# Swaps in a minibinder against a DUF4864 domain-containing protein

The target was a DUF4864 domain-containing protein from Chthoniobacter.

Target sequence: MKTRALLVLMLLVSSVTWSWGADDLKPSDVRIKDALRAVVDAQLNAFRRDDYAGAYVFSDTEFRHQCPLDRFERMVRIGYPAIAHSTSARCGLAFDNGDEATVNVRVFSDGREPVDYQYTLRRDGEIWRITGVTLLKDQTTEV

Starting binder: SNLDKDMKKELKDLIKLVKKEAKKGKLSYSALAKAVFQLYNKLWPKVKDPKDDEEIAEKLKEAIKIFEEIKNQ

In silico complex, binder last:
Amino acid sequence: MKTRALLVLMLLVSSVTWSWGADDLKPSDVRIKDALRAVVDAQLNAFRRDDYAGAYVFSDTEFRHQCPLDRFERMVRIGYPAIAHSTSARCGLAFDNGDEATVNVRVFSDGREPVDYQYTLRRDGEIWRITGVTLLKDQTTEV
Amino acid sequence: SNLDKDMKKELKDLIKLVKKEAKKGKLSYSALAKAVFQLYNKLWPKVKDPKDDEEIAEKLKEAIKIFEEIKNQ
């Protein structure tokens, strides 16, 4: 059972797919973790209220310049039905470098198995904004 | 601990590796952070119980703490 050698090899090889500050990512302290969780929870709550305009403001500013609200709404409703119809979520360990962050989120919705996502966020002054959401089960589908 | 045997072994092996390689001066913080991040992303989807998720997180934080303690000696 030599899974340790395989894990170390995967980590070394996968460094090519790391697109931002990978060498500087660290487990987030409790304050940053709580701030990231608050942003994710706030956006999910907005979707739950059918308030897509309210959800949209938690997205990254550059993303919003390139993706109008109408397109954002269709993308979430069609491409992310577990998020659109979430009943609750559980955030895992967060990682950050002071400017960018990741947090794993398990999303619960009625009539579906929970879906695991990796959220990416970027610091925008005093707040964090969501830059992307990637399905953890399939790491080949980046937005 | 409700983690399966393989998950416990991977966490234990990480801690052993940290102790060994940090004492030799062959482990950087950057390499450790990458290992911690990738191991967490590997294990987290397999765990449904929040207590088990907390146990994984604590073990990964322990690995970093051990590294820091060794580097300060």

All structures and effects on binding described here were predicted, not measured, and may be mistaken.

## Glu21 to Gln

Swapping the binder's Glu21 to Gln left the ranking about level, so the starting design remained the parent, the best design so far. Neither side chain made steady contact with the target from this spot on helix 1.

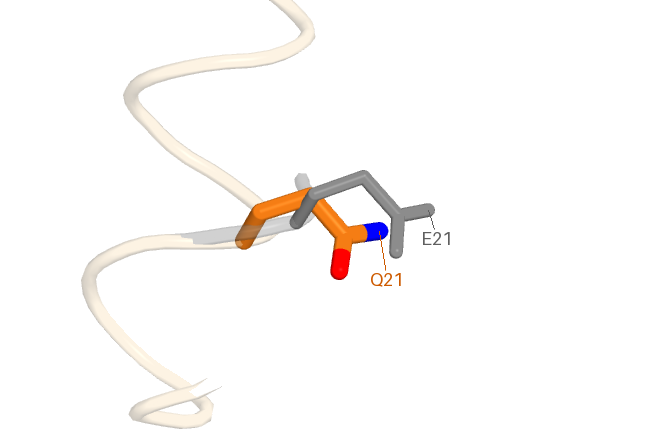
Glu21 to Gln, with the old side chain gray and the new one orange; target residues, blue in close-ups, were too distant to draw. Here and below, any dashes link polar atoms that lie close in one sampled model; some don't hold up in repeat predictions, and the text doesn't count them.

## Ser30 to Asn and Phe37 to Trp

This double mutant on helix 2 ranked worse and was dropped. Ser30 had no steady partner, but Phe37 had rested against the target's Leu25, Phe95 and Thr102. The mutant could not be placed reliably. Perhaps the indole was too bulky for that patch, though Asn30 may have contributed.

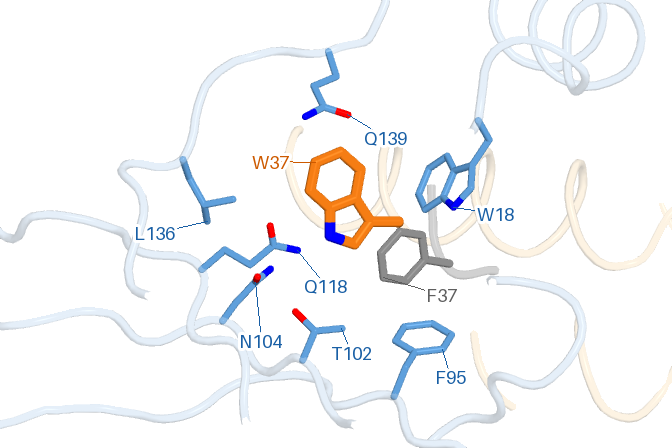
Phe37 to Trp, with target residues including Phe95, Thr102 and Asn104.

## Tyr29 to Leu

Tyr29 to Leu was superior by the score and became the parent. Both side chains, on helix 2, lay against the target's Lys26. The binder shifted its seat, but the unchanged partner offered no clear explanation for the gain.

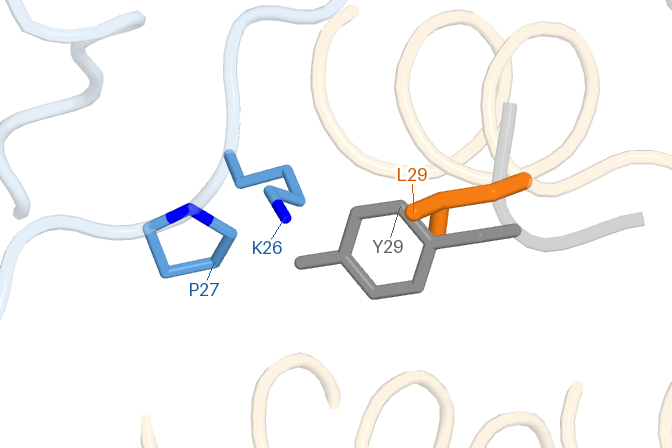
Tyr29 to Leu beside the target's Lys26 and Pro27.

## Leu29 to Gln and Lys34 to Pro

Together these swaps ranked worse than the parent. Gln29 only grazed target residues Asp23 to Lys26, and Pro34 brushed Asp23 where the lysine had lacked a steady partner. The binder's Ser30 also lost its hydrogen bond to target Asp24. Proline may have distorted helix 2, but the looser packing at position 29 could also have mattered.

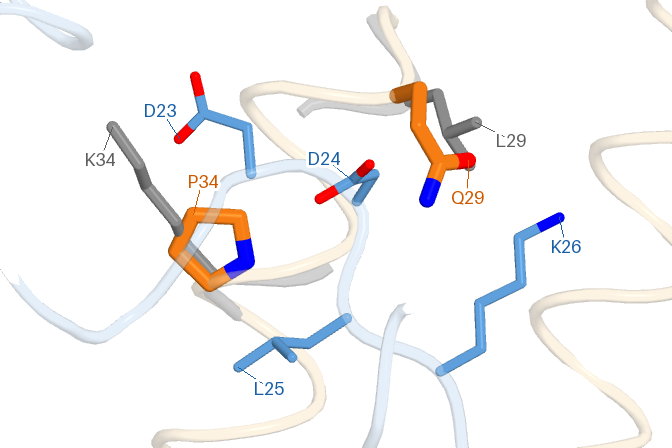
Leu29 to Gln and Lys34 to Pro near target residues Asp23 to Lys26, with the old binder laid onto the new pose.

## Gln38 to Ser and Trp44 to Tyr

This pair ranked better, and both swaps were carried forward. Trp44, late in helix 2, had covered the target's Gly92, Asn104, Val105 and Arg106. Tyr44 lay against Asn104, Asp116 and Leu136, kept its main-chain hydrogen bond to Arg106, and added hydrogen bonds to the target backbone at Arg90 and Arg106. The binder's Tyr40 and Pro45 gained packing on target Asn104 and Leu136, respectively, while Ser38 gave up a glancing contact with target Trp18.

A ring tipped with a hydroxyl plausibly suited strands with accessible backbone groups, although the serine's share was not isolated.

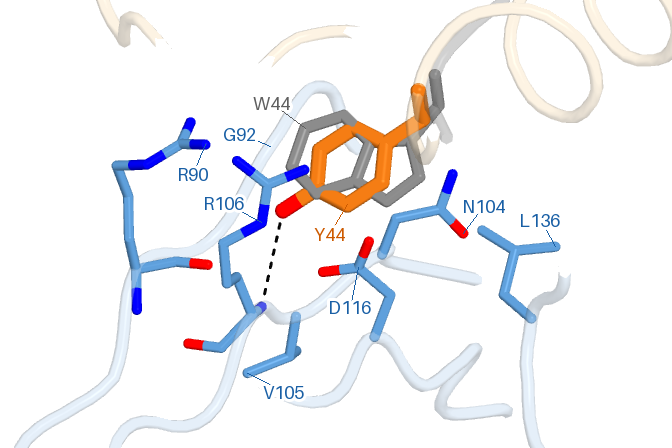
Trp44 to Tyr among target residues including Arg90, Asn104, Arg106 and Leu136.

## Leu29 to Ile and Tyr44 to His

The mutant with both swaps was far inferior by the score. No dependable binding mode emerged. Histidine probably could not reach the target backbone as Tyr44 had, while the beta-branched isoleucine may have suited the helix beside target Lys26 less well than leucine.

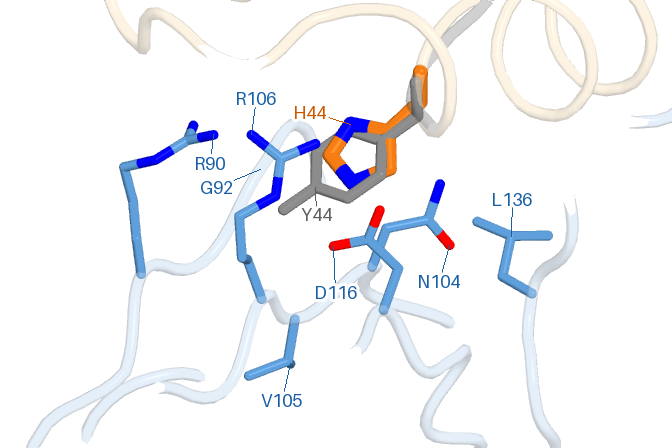
Tyr44 to His, laid onto the parent's pose, near the target's Arg90, Asn104 and Arg106.

## Leu29 to Tyr

Restoring tyrosine at position 29 made little difference to the ranking, and the parent kept leucine. Either residue leaned on the target's Lys26. Leucine's earlier advantage therefore seemed to depend on the surrounding sequence or pose.

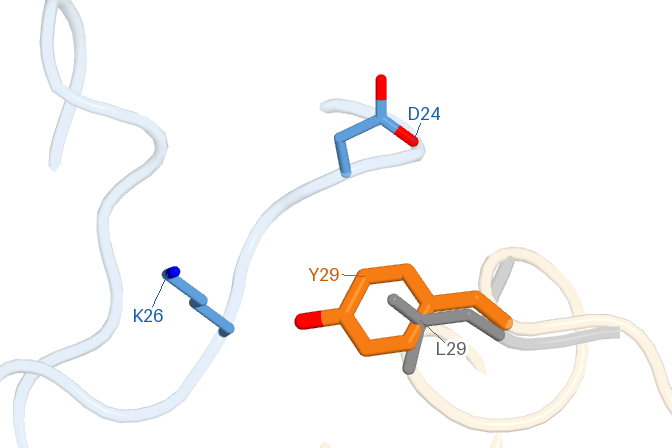
Leu29 to Tyr by the target's Asp24 and Lys26, with the old binder laid onto the new pose.

## Asn41 to Leu and Pro50 to Asn

This mutant roughly tied with the parent and was not kept. Leu41, on helix 2, could not make asparagine's hydrogen bonds to the target's Asn104 and Gln118. Asn50, on helix 3, only skimmed target Arg90 and Cys91, where proline had packed against Arg90.

As the binder shifted, its Tyr44 lost the bond to the Arg90 backbone, but its Ala33 settled onto target Asp24 and its Asp53 onto target Gly92 and Leu93. These gains may have offset the losses.

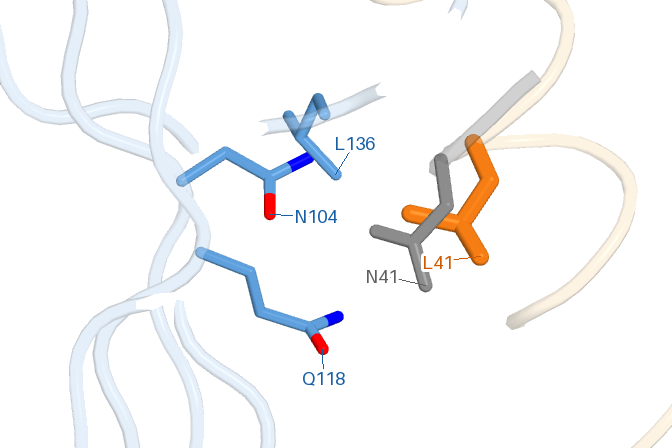
Asn41 to Leu facing the target's Asn104, Gln118 and Leu136.

## Pro50 to Asp

Pro50 to Asp ranked far better and took over as parent. Where proline had simply rested against the target's Arg90, aspartate formed a salt bridge with it. Charge was the likely advantage, since the similarly sized but neutral asparagine had hardly engaged Arg90, albeit in a double mutant.

The pose also moved. The binder's Leu29 left target Lys26 for Trp18 and Ser19, its Ala33 met target Trp20, and its Pro45 came away from target Leu136 and Asp138. The new tryptophan contacts may have helped too.

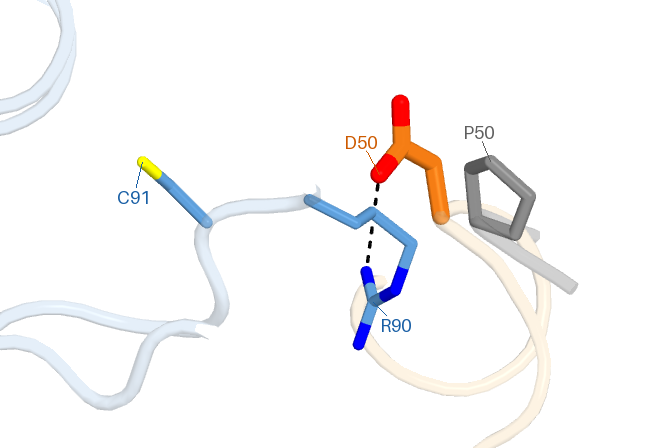
Pro50 to Asp beside the target's Arg90 and Cys91, with the old binder laid onto the new pose.

## Lys26 to Met

Changing the binder's own Lys26 to Met gave a mutant that ranked worse. Neither version of this loop residue held on to the target, but the salt bridge from binder Lys34 to target Asp24 disappeared, suggesting an indirect cost.

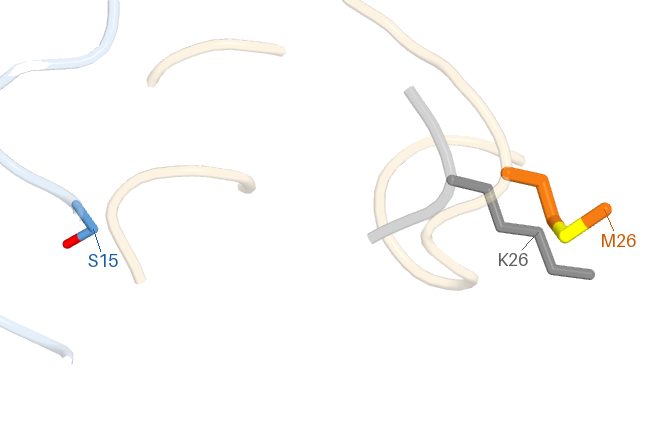
The binder's Lys26 to Met near the target's Ser15.

## Asn41 to Leu and Tyr44 to Asn

This combination ranked far worse, with no trustworthy placement on the target. In the parent, Asn41 hydrogen-bonded to target Asn104 and Gln118, and Tyr44 to the target backbone at Arg90, Asn104 and Arg106. Because Leu41 had been tolerated in another setting, losing tyrosine's ring and reach seemed the likelier cause, though that remained unproven.

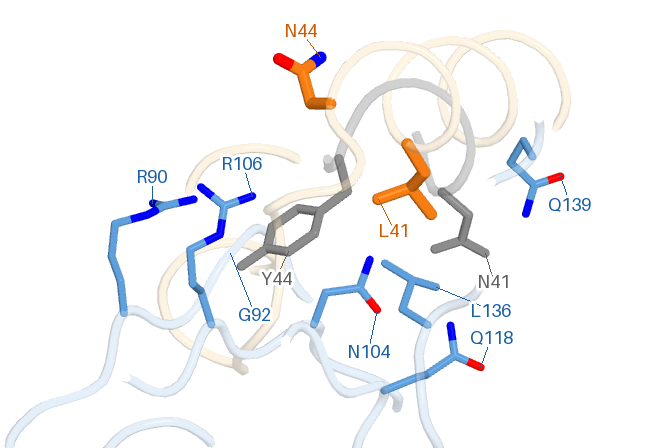
Asn41 to Leu and Tyr44 to Asn, laid onto the parent's pose, near the target's Arg90, Asn104, Arg106 and Gln118.

## Lys48 to Asp

By the score, Lys48 to Asp was far inferior. The lysine, in the loop before helix 3, had only brushed the target's Arg90 and Arg106, yet the mutant found no convincing pose. Such light contacts did not explain the drop, and nearby arginines were evidently no guarantee that an acid would help.

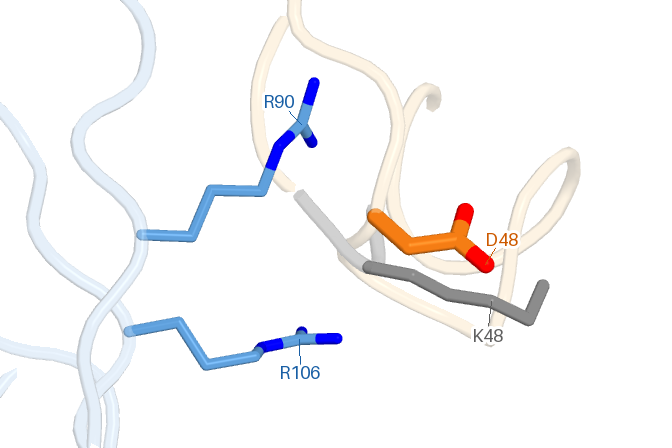
Lys48 to Asp near the target's Arg90 and Arg106.

## Asp53 to Leu

With Asp53 swapped to Leu, the design ranked far worse. This helix 3 aspartate had formed a salt bridge with the target's Arg90 and touched Leu93. Leucine still lay against Arg90 but could not pair with its charge, which probably accounted for much of the loss. The binder's Ala33 and Lys34 also let go of target Asp24.

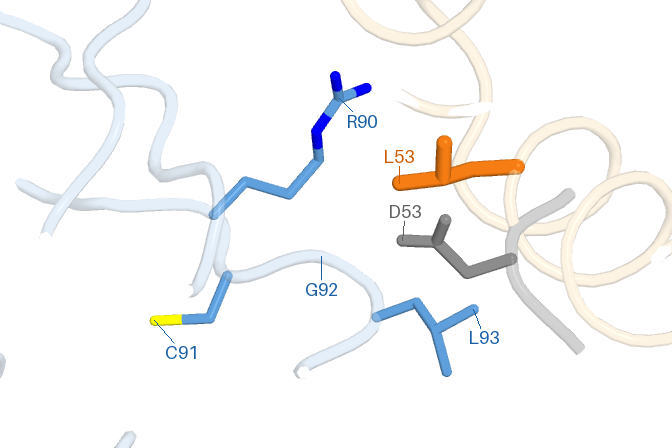
Asp53 to Leu alongside target residues Arg90 to Leu93.

## Tyr40 to Leu and Tyr44 to Val

Replacing both tyrosines produced a mutant far inferior by the score, and its pose was uncertain. Tyr40 had lain against the target's Leu93 and Phe95 and, like Tyr44, had hydrogen-bonded to the target backbone. The shorter aliphatic side chains offered neither ring nor hydroxyl, and either swap could have been responsible.

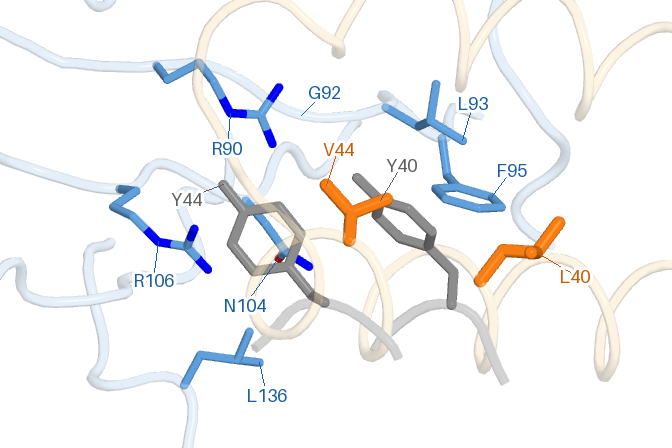
Tyr40 to Leu and Tyr44 to Val, laid onto the parent's pose, by the target's Leu93, Phe95, Asn104 and Arg106.

## Phe67 to Asp

Phe67 to Asp ranked far worse. The phenylalanine, late in helix 3, had packed against the target's Trp18, and the mutant could not be docked with confidence. A small, charged side chain was presumably a poor partner for the indole and may also have unsettled the binder's fold.

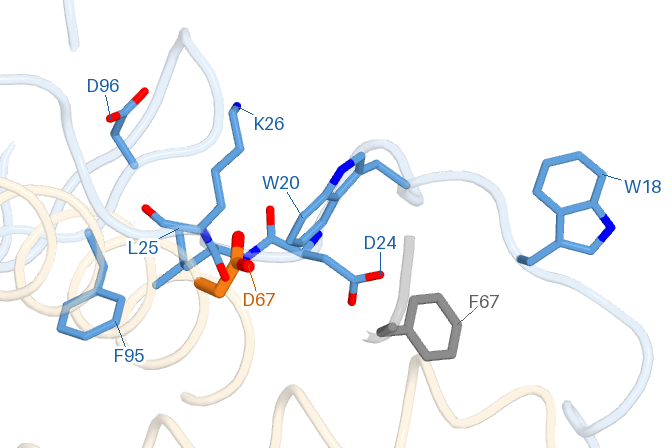
Phe67 to Asp, laid onto the parent's pose, with target residues including Trp18, Trp20 and Phe95.

## Tyr40 to Leu

On its own, Tyr40 to Leu ranked far worse, leaving no reliable pose even with Tyr44 intact. Hydrophobicity alone apparently did not suffice beside the target's Leu93 and Phe95. The aromatic ring, its hydroxyl's bond to the Leu93 backbone, or both seemed to be needed.

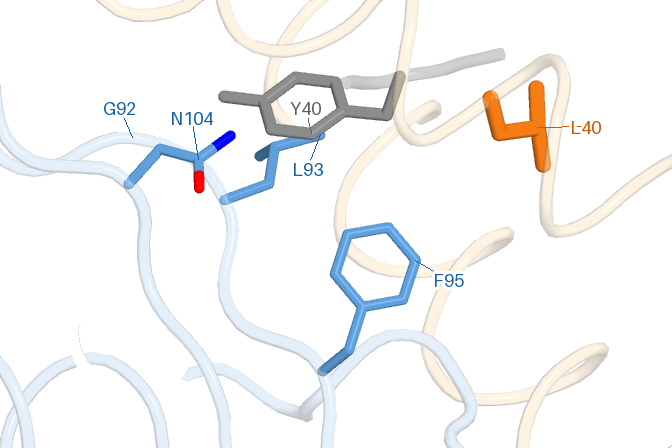
Tyr40 to Leu, laid onto the parent's pose, beside the target's Gly92, Leu93, Phe95 and Asn104.

## Tyr40 to Val and Asp49 to Tyr

The parent was far superior by the score to this mutant, whose placement was unresolved. The loop residue Asp49 had made only marginal contact with target Arg90. Losing Tyr40 could have been enough, given the leucine result, but a cost from the bulky Tyr49 could not be excluded.

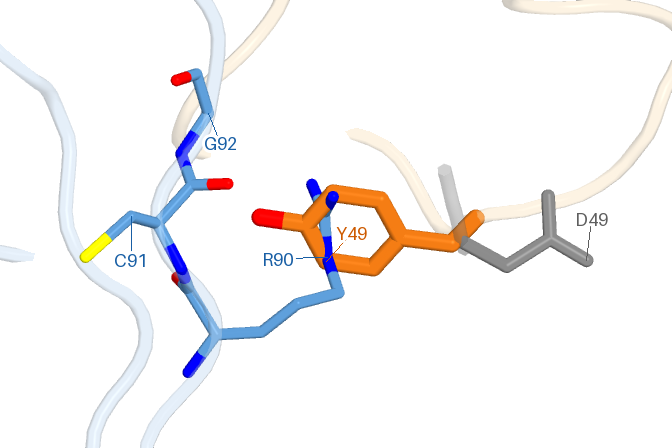
Asp49 to Tyr, laid onto the parent's pose, near the target's Arg90, Cys91 and Gly92.

## The best design and what the predictions favored

The best design carried Tyr29 to Leu, Gln38 to Ser, Trp44 to Tyr and Pro50 to Asp. It ranked far better than the start, and its interface was predicted with confidence.

Final binder: SNLDKDMKKELKDLIKLVKKEAKKGKLSLSALAKAVFSLYNKLYPKVKDDKDDEEIAEKLKEAIKIFEEIKNQ

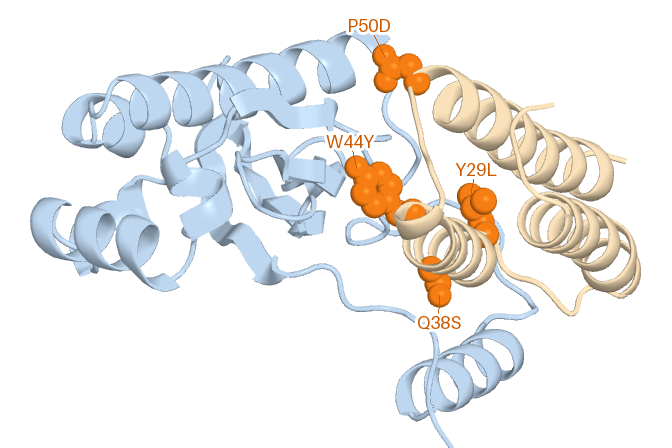
The whole final complex, with the target pale blue, the binder pale orange and the side chains that differ from the start as orange spheres.

The predictions favored tyrosines at binder positions 40 and 44, which combined ring packing with hydrogen bonds to the target backbone, and aspartates at 50 and 53, which paired with target Arg90. They also favored Phe67 against target Trp18 and, less certainly, Phe37 against target Leu25, Phe95 and Thr102. The binder's Asn41 offered hydrogen bonds to target Asn104 and Gln118 but was dispensable in one double mutant, and position 29 accepted leucine or tyrosine while it faced target Lys26.

The swaps to avoid, by these predictions, were smaller side chains in place of either tyrosine, leucine at 53, aspartate at 48 or 67, methionine at 26 and probably proline at 34. Above all, the modelled target wanted aromatic rings able to hydrogen-bond to its backbone and well-placed carboxylates around its Arg90.